Reading the interface of a minibinder and a DinB family protein

The target, a DinB family protein from Cytobacillus, possibly one domain of it: MIENVSNHIQTVRLLTIQSLEKINPAFISTVPKGFNNNIHWNFGHIAYIQERLVFELTGERMGIGSEYETFFAAGTAPHLWQGNPPSILEIKDVLQEQTERVISVAKNKFTKTLPTPFTNKMGITFQTVGECILFSTFHEGMHLETIKRIYKSTKNK

The starting binder, 68 residues long: VSDEEVREYVDALFDSEDDDDDAGAEALAERIQPLGFSGEDREEVRRLFRALARGRISFSEVLRRLER

Structure prediction before any mutation:
Amino acid sequence: MIENVSNHIQTVRLLTIQSLEKINPAFISTVPKGFNNNIHWNFGHIAYIQERLVFELTGERMGIGSEYETFFAAGTAPHLWQGNPPSILEIKDVLQEQTERVISVAKNKFTKTLPTPFTNKMGITFQTVGECILFSTFHEGMHLETIKRIYKSTKNK
Amino acid sequence: VSDEEVREYVDALFDSEDDDDDAGAEALAERIQPLGFSGEDREEVRRLFRALARGRISFSEVLRRLER
């Protein structure tokens, strides 16, 4: 059994929040050459996928509205958006609020089997809540690296 | 891990102009995925995700080993 999962969850989310606070808001909407999305989309995508992996797939209630799926689900992109997505400030509030809910699921259900095993588009099959949680922090890290690359590409233009 | 330590990492991540930054899966394994773990767990997480980054094991194998 992995110890310190709650501390890991908290630390990775703190990195995400501080990265969001660090980034100049003027750069969040730019889709630089070689990319299919922007910083705004990536933060929203982190929030959306966290709700799916930790809550929807584990039998818990999602804490976000359906607009997060509309704007930030896999297969969406800023050039396809119709209407106004949740603002970066709203996304920050969601990201902050999620931490306690994710930790609660981790403490109560980490070893529990999912209601139904899930295989994602990458071919990864999740059978337990703990696998969903560990993938969720890995997924968050992947998108933080994408955010970094977009930012540097935009800044160095 | 303190707020100040995370802020220092964030600053290094976004203020760097050099090509010295690791990108993608190696950055995840070395700098992000071990965050907040300690002792044997931290070393195991780092080891498994480094192997993942190098194509030596699958993510499903990482998950199975971490649950044991």
């Amino acid at each position: 059994m992995i110890e310190n999962v709650s501390n890991h969850i908290q630390t990775v989310r703190l990195l995400t929040i501080q990265s969001l606070e660090k980034i100049n808001p003027a750069f969040i909407s730019t889709v630089p050459k070689g990319f299919n999305n922007n910083i705004h989309w990536n933060f929203g995508h982190i929030a959306y996928i966290q709700e799916r992996l930790v809550f929807e797939l584990t039998g818990e209630r999602m804490g976000i509205g359906s607009e997060y799926e509309t704007f930030f689900a896999a297969g969406t992109a800023p050039h396809l958006w119709q209407g106004n997505p949740p603002s970066i400030l709203e996304i920050k509030d969601v990201l902050q609020e999620q931490t306690e809910r994710v930790i609660s699921v981790a403490k109560n259900k980490f070893t529990k089997t999912l209601p139904t095993p899930f295989t994602n588009k990458m071919g990864i099959t999740f059978q337990t809540v703990g696998e969903c949680i560990l993938f969720s922090t890995f997924h968050e890290g992947m998108h933080l690296e994408t955010i970094k690359r977009i930012y540097k590409s935009t800044k160095n233009k | 891990v303190s707020d100040e330590e995370v802020r220092e990492y964030v600053d290094a991540l976004f203020d760097s102009e050099d090509d010295d930054d690791d990108a993608g899966a190696e950055a995840l394994a070395e700098r992000i995925q071990p965050l907040g773990f300690s002792g044997e767990d931290r070393e195991e997480v780092r080891r498994l995700f480094r192997a993942l980054a190098r194509g030596r094991i699958s993510f499903s194998e990482v998950l199975r080993r971490l649950e044991r």

The site is mostly helical. One stretch of the target runs from N4 to K22, another from E131 to K152, and a short strand contributes I124 to F126. Together they offer nonpolar side chains such as L15 and F138 amid charged ones such as K22 and E145. Every structure and binding verdict here comes from computation, not experiment. Each candidate makes substitutions in the working design, the best binder so far, and is compared with it.

1. Q: Binder S16 hydrogen-bonds through its backbone to target K152, and binder I32 rests against target L15, G141 and E145. Do S16->E and I32->F improve complementarity? A: No, predicted binding worsens sharply, and the model cannot place the binder reliably. A phenyl ring may be too large beside G141, but either substitution could be responsible.

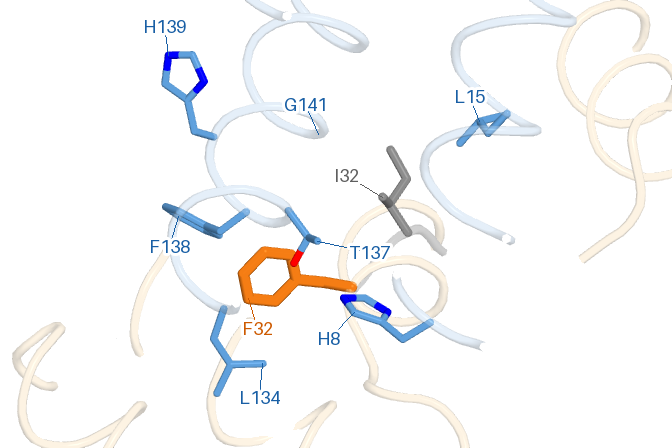
I32->F overlaid on the working design's pose near target L15, F138 and G141, with the old side chain gray, the new one orange and target residues blue. Throughout, dashed lines are the polar contacts of just the one model drawn; a bond that most other predictions lack is treated as absent in the text.

2. Q: Suppose we can only afford candidates that improve binding. Does S16->G, at that same contact with target K152, qualify? A: It doesn't; predicted binding falls steeply, leaving no dependable pose. Glycine can still make backbone hydrogen bonds, so a floppier loop is the likelier cause.

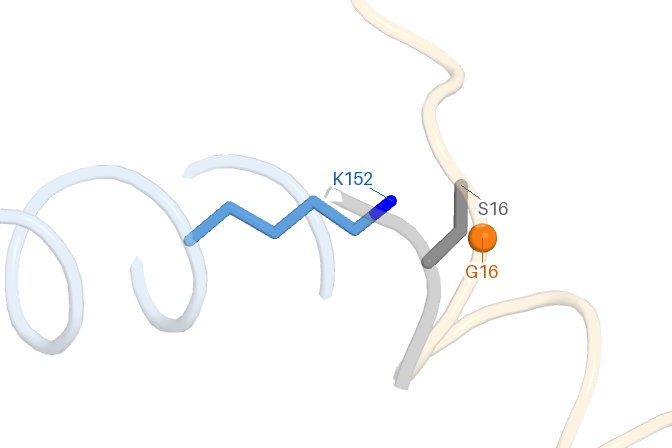
S16->G beside target K152.

3. Q: Binder L35, in a loop, touches target T11 and bonds through its backbone to target H8. Is binding better or worse with L35->F? A: Much worse, the model predicts, and the pose becomes uncertain. This spot may need leucine's particular size and shape.

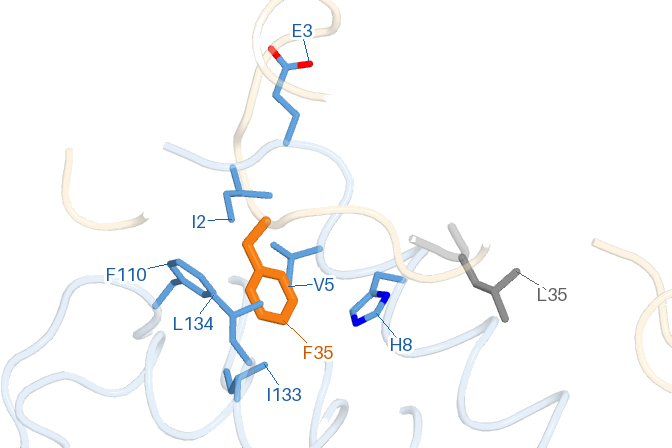
L35->F overlaid on the working design's pose near target V5, H8 and L134.

4. Q: Binder L13 lies against target K148 and makes a backbone bond to K152, while binder L28 covers target F138, G141 and M142. Do L13->E and L28->I improve the fit? A: No, computed binding is far weaker, with no trustworthy pose. One substitution puts charge in place of a nonpolar contact and the other brings a branched side chain that helices favor less; their effects cannot be separated.

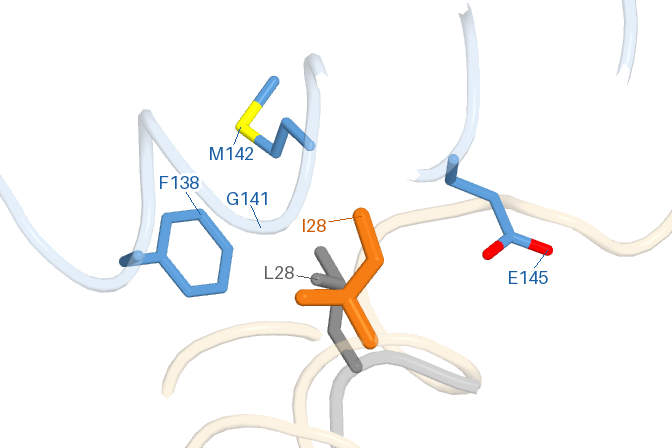
L28->I with target F138, G141, M142 and E145.

5. Q: Does S16->N, replacing the serine whose backbone bonds to target K152, earn a place in our budget? A: It doesn't; predicted binding is about flat. Binder N16 only grazes K152, and binder L13 loses its backbone bond there too. Those bonds therefore look dispensable, which fits the idea that glycine's problem is flexibility.

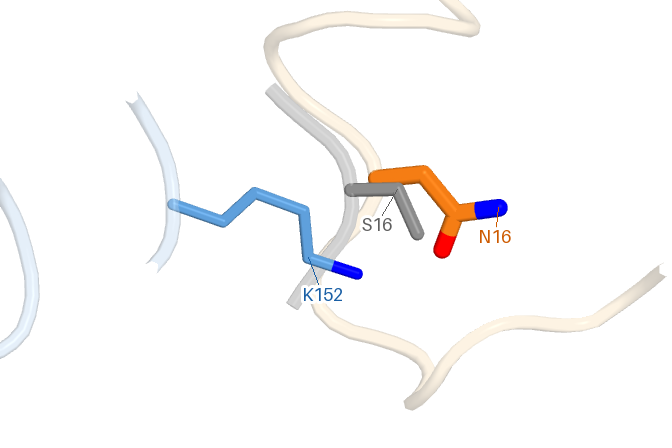
S16->N beside target K152.

6. Q: Binder Y9 leans on target L15, and binder L35 meets target H8 and T11. Which way does binding go with Y9->Q and L35->F? A: Far down, in the prediction, and no pose is convincing. L35->F does this by itself, so we learn little about glutamine at position 9.

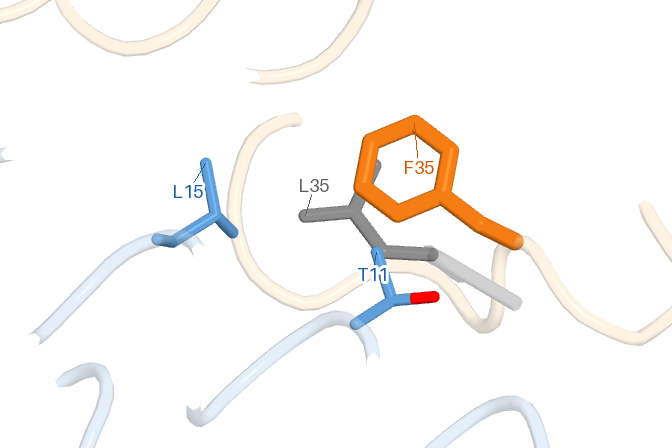
L35->F with target T11 and L15.

7. Q: Binder F37 nestles among target I2, N4, V5 and H8. Binder D41 touches target I2 and bonds to the backbone of E3, close to its like charge. Do F37->L and D41->E improve complementarity? A: No, modelled binding worsens greatly and the placement is unreliable. Leucine may underfill the ring's space, or the longer acid may sit badly near E3.

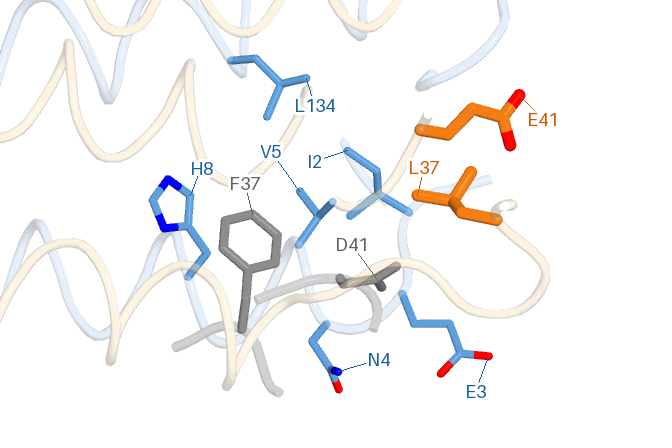
F37->L and D41->E overlaid on the working design's pose near target I2, E3, N4, V5 and H8.

8. Q: Binder V1 touches target T11, and binder L63 sits against target F126, E131 and L134. Are V1->L and L63->E worth paying for? A: They aren't; expected binding drops steeply, without a settled pose. An acid among nonpolar groups and next to E131 is the natural suspect, though it is not tested alone.

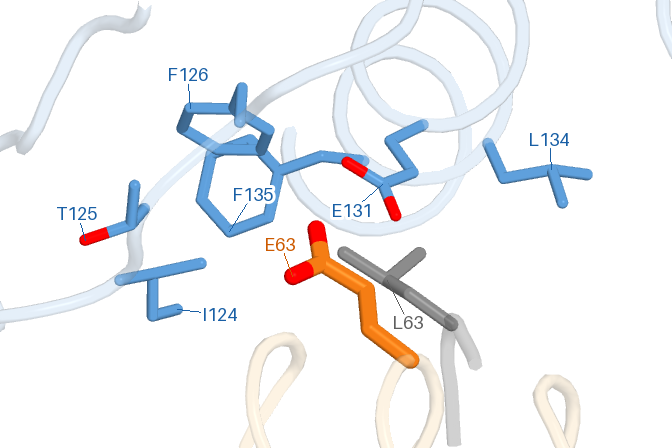
L63->E overlaid on the working design's pose near target F126, E131 and L134.

9. Q: Binder F49 contacts target F138. Does binding get better or worse with F49->W? A: Worse, by the prediction. Tryptophan still meets F138, but binder I32 loses target E145 and binder F37 loses target I2. The larger ring may nudge the binder out of position without adding a partner.

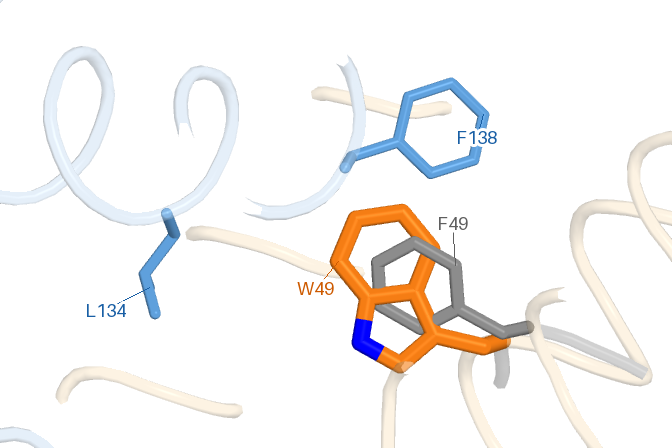
F49->W with target L134 and F138.

10. Q: Does L28->Q, where leucine covers target F138, G141 and M142, make a better match? A: No, predicted binding weakens. Glutamine keeps those neighbors and adds a hydrogen bond to the G141 backbone, while binder F37 slips off target I2 and V5. The new bond probably fails to repay the cost of taking an amide out of water.

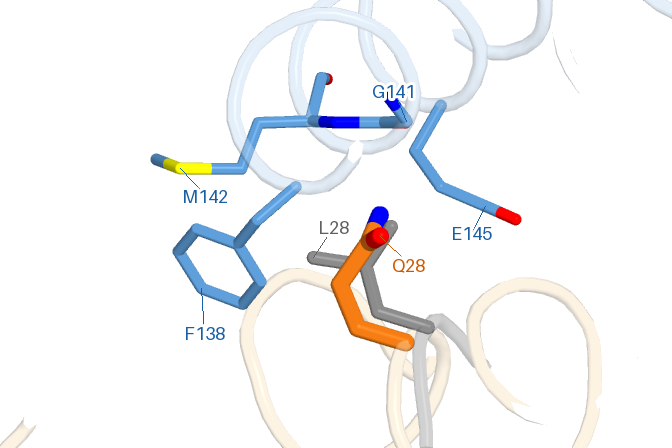
L28->Q with target F138, G141, M142 and E145.

11. Q: Binder F14 fills a pocket lined by target S19, K22, I23, I147, K148 and Y151, and binder E67 touches target T128. Do F14->L and E67->D make the cut? A: They don't; computed binding goes down, and the pose is in doubt. Leucine plausibly leaves part of the pocket empty, but the shorter acid may also contribute.

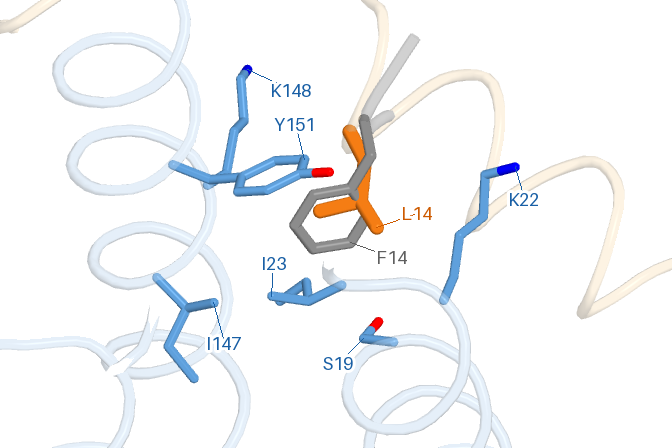
F14->L with target S19, K22, I23, I147, K148 and Y151.

12. Q: Binder L13 contacts target K148 and, through its backbone, K152. Is L13->Y a change for better or worse? A: Worse, most likely, says the model. Tyrosine hydrogen-bonds to target E145, and its backbone bond moves to K148. Far away, binder S38 and D41 lose bonds to target N4 and E3 while other contacts form, so the contacts give no clear explanation.

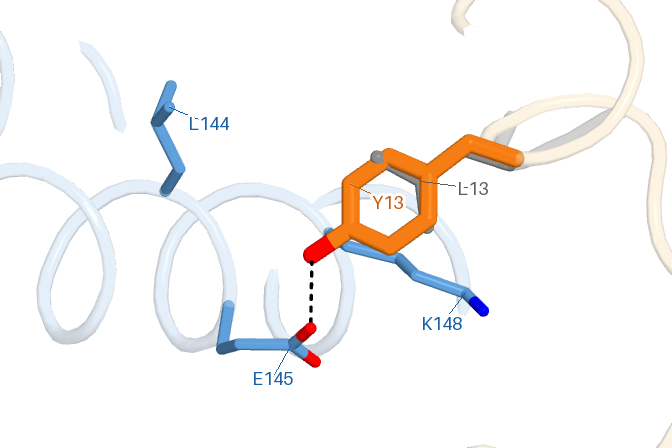
L13->Y with target L144, E145 and K148.

13. Q: Binder E67, on the last helix, touches target T128. Does E67->A improve complementarity? A: Yes, predicted binding improves, and this becomes the working design. Alanine tucks against target F110, G130 and E131, and binder D41 picks up target M1. A small, neutral side chain probably lets the helix settle closer and removes repulsion from E131.

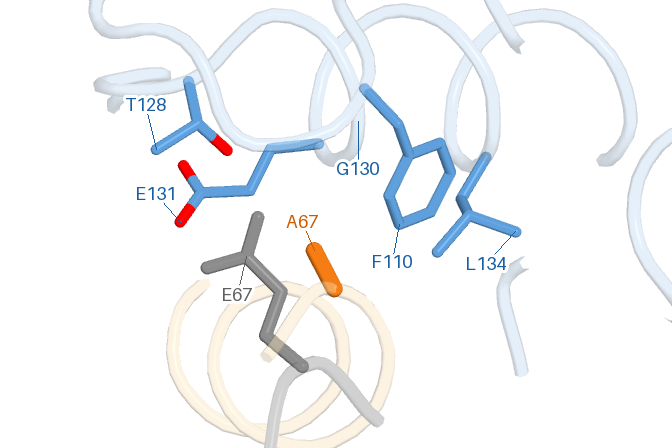
E67->A with target F110, T128, G130 and E131.

14. Q: Binder G36, in a loop, makes a backbone bond to target N7. Does G36->S deserve our budget? A: It doesn't; predicted binding falls a long way, and the binder has no reliable placement. The loop may need a backbone bend that glycine adopts most easily.

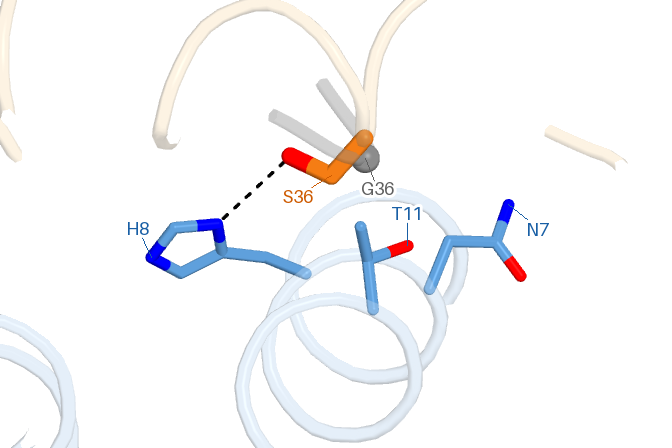
G36->S with target N7, H8 and T11.

15. Q: Binder Y9 rests on target L15, and binder S60 now hydrogen-bonds to the backbone of target T125. Is binding better or worse with Y9->F and S60->Q? A: Much better, the model predicts, and both enter the working design. Each residue keeps its partner, and binder E26 gains contact with target F138. Dropping a hydroxyl may suit nonpolar L15, and glutamine may reach the strand more comfortably, but neither can be credited alone.

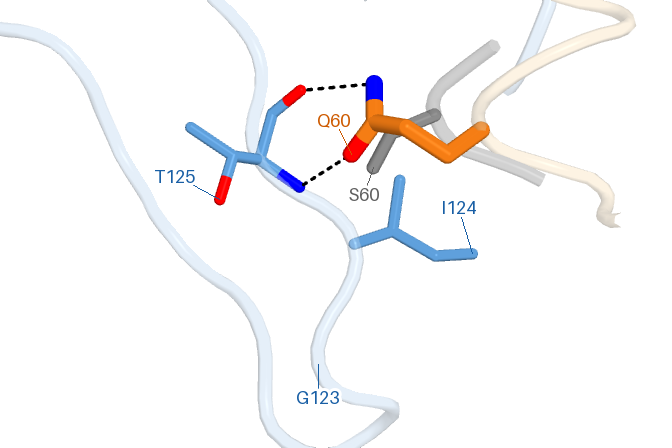
S60->Q with target G123, I124 and T125.

16. Q: Binder E30 has no lasting contact with the target. Does E30->F improve the fit? A: Yes, computed binding strengthens, and the substitution is carried forward. The new ring meets target F138, and binder L28 gains a backbone bond to target E145, although binder Q33 loses its bond to target T137. Covering more of F138 with an aromatic neighbor is the likely benefit.

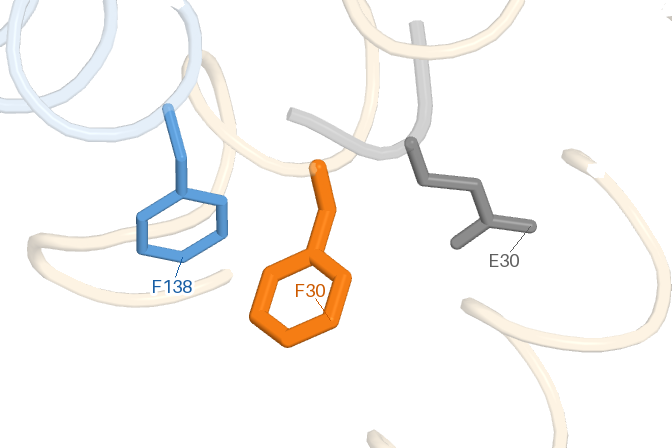
E30->F with target F138.

17. Q: Binder D3 has a backbone bond to target Q18, and binder A29 now sits against target F138, G141 and M142. Do D3->Q and A29->N qualify for our budget? A: They don't; expected binding drops sharply. Binder Q3 touches target L14 instead, and N29 bonds to the F138 backbone, but binder G24, E26 and L28 lose contacts with target R149, F138 and L144. Asparagine may be pushing this helix aside, though the pairing leaves that unproven.

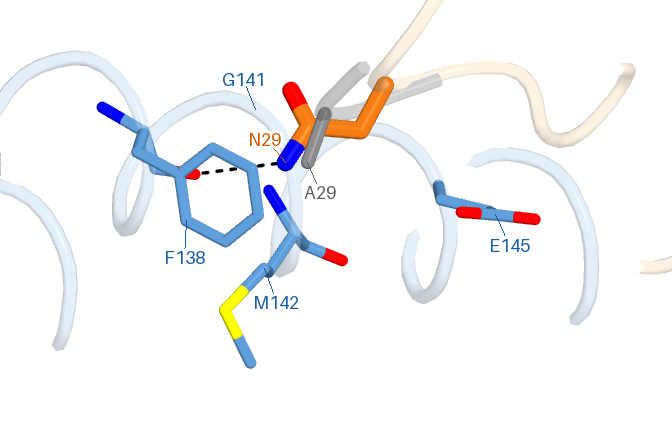
A29->N with target F138, G141, M142 and E145.

18. Q: With binder V1 on target T11 and binder A29 against target F138, G141 and M142, which way do V1->T and A29->F move binding? A: Toward much weaker predicted binding. Threonine finds no stable partner, F29 retains only F138, and binder E26 and F30 lose that ring. Crowding at position 29 would explain both this candidate and the previous one, though the lost T11 contact may matter too.

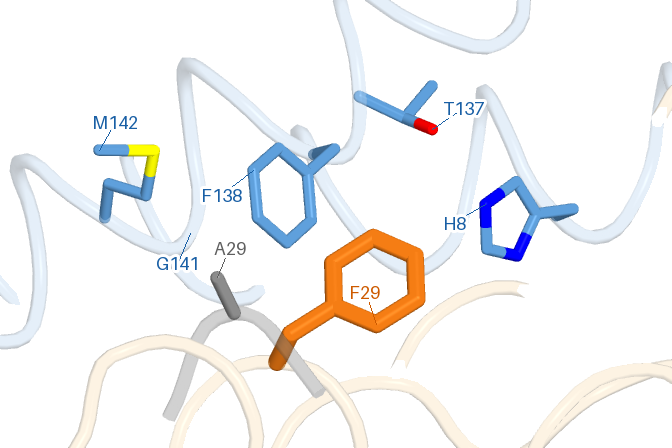
A29->F with target T137, F138, G141 and M142.

19. Q: Binder L35 touches target T11 and bonds through its backbone to H8. Does L35->Q improve complementarity? A: No, modelled binding worsens greatly, with no credible pose. Since both a polar amide and a larger ring fare badly, the position seems to need leucine's shape as well as its nonpolar character.

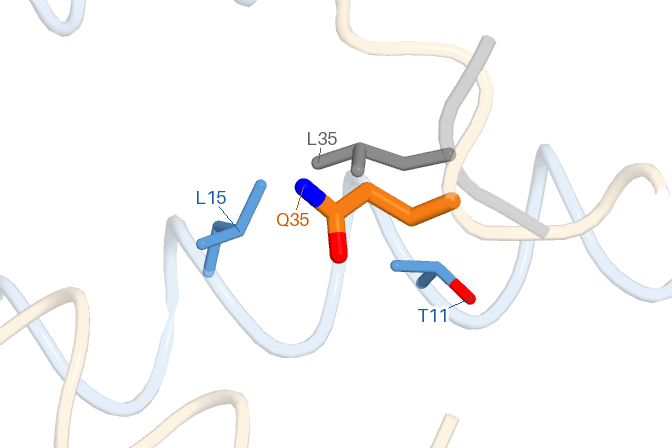
L35->Q with target T11 and L15.

The best design is candidate 16, which carries Y9->F, E30->F, S60->Q and E67->A: VSDEEVREFVDALFDSEDDDDDAGAEALAFRIQPLGFSGEDREEVRRLFRALARGRISFQEVLRRLAR

Its modelled interface is confident, and its predicted binding is far better than the starting binder's.

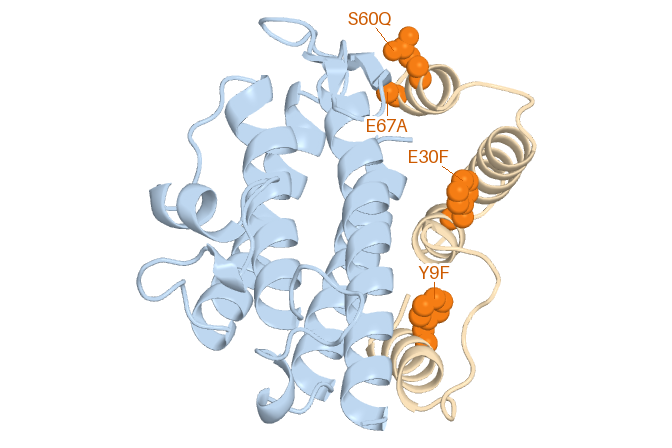
The whole final complex, with the target pale blue, the binder pale orange and the side chains that differ from the start as orange spheres.

What does this target want? The predictions favor nonpolar cover for target F138, supplied by binder F30, F49 and F59, with a small residue, probably alanine, at 29 against target G141 and M142. They favor leucine at binder 13, 28 and 35, glycine at 36, and a small, neutral residue at 67 near target E131. Phenylalanine at 9, on target L15, and glutamine at 60, on the target T125 backbone, are favored as a pair.

Binder F14 in the pocket by target Y151, I32 on L15, F37 by V5 and H8, and L63 on F126 and L134 also appear to carry the interface, though each is only replaced alongside another residue. Binder D11 and D15 form salt bridges with target K22, and binder R64 with target E131, all untested. The predictions argue against glycine at binder 16, extra bulk at 35 or 49, and giving up a nonpolar side chain just to gain a hydrogen bond.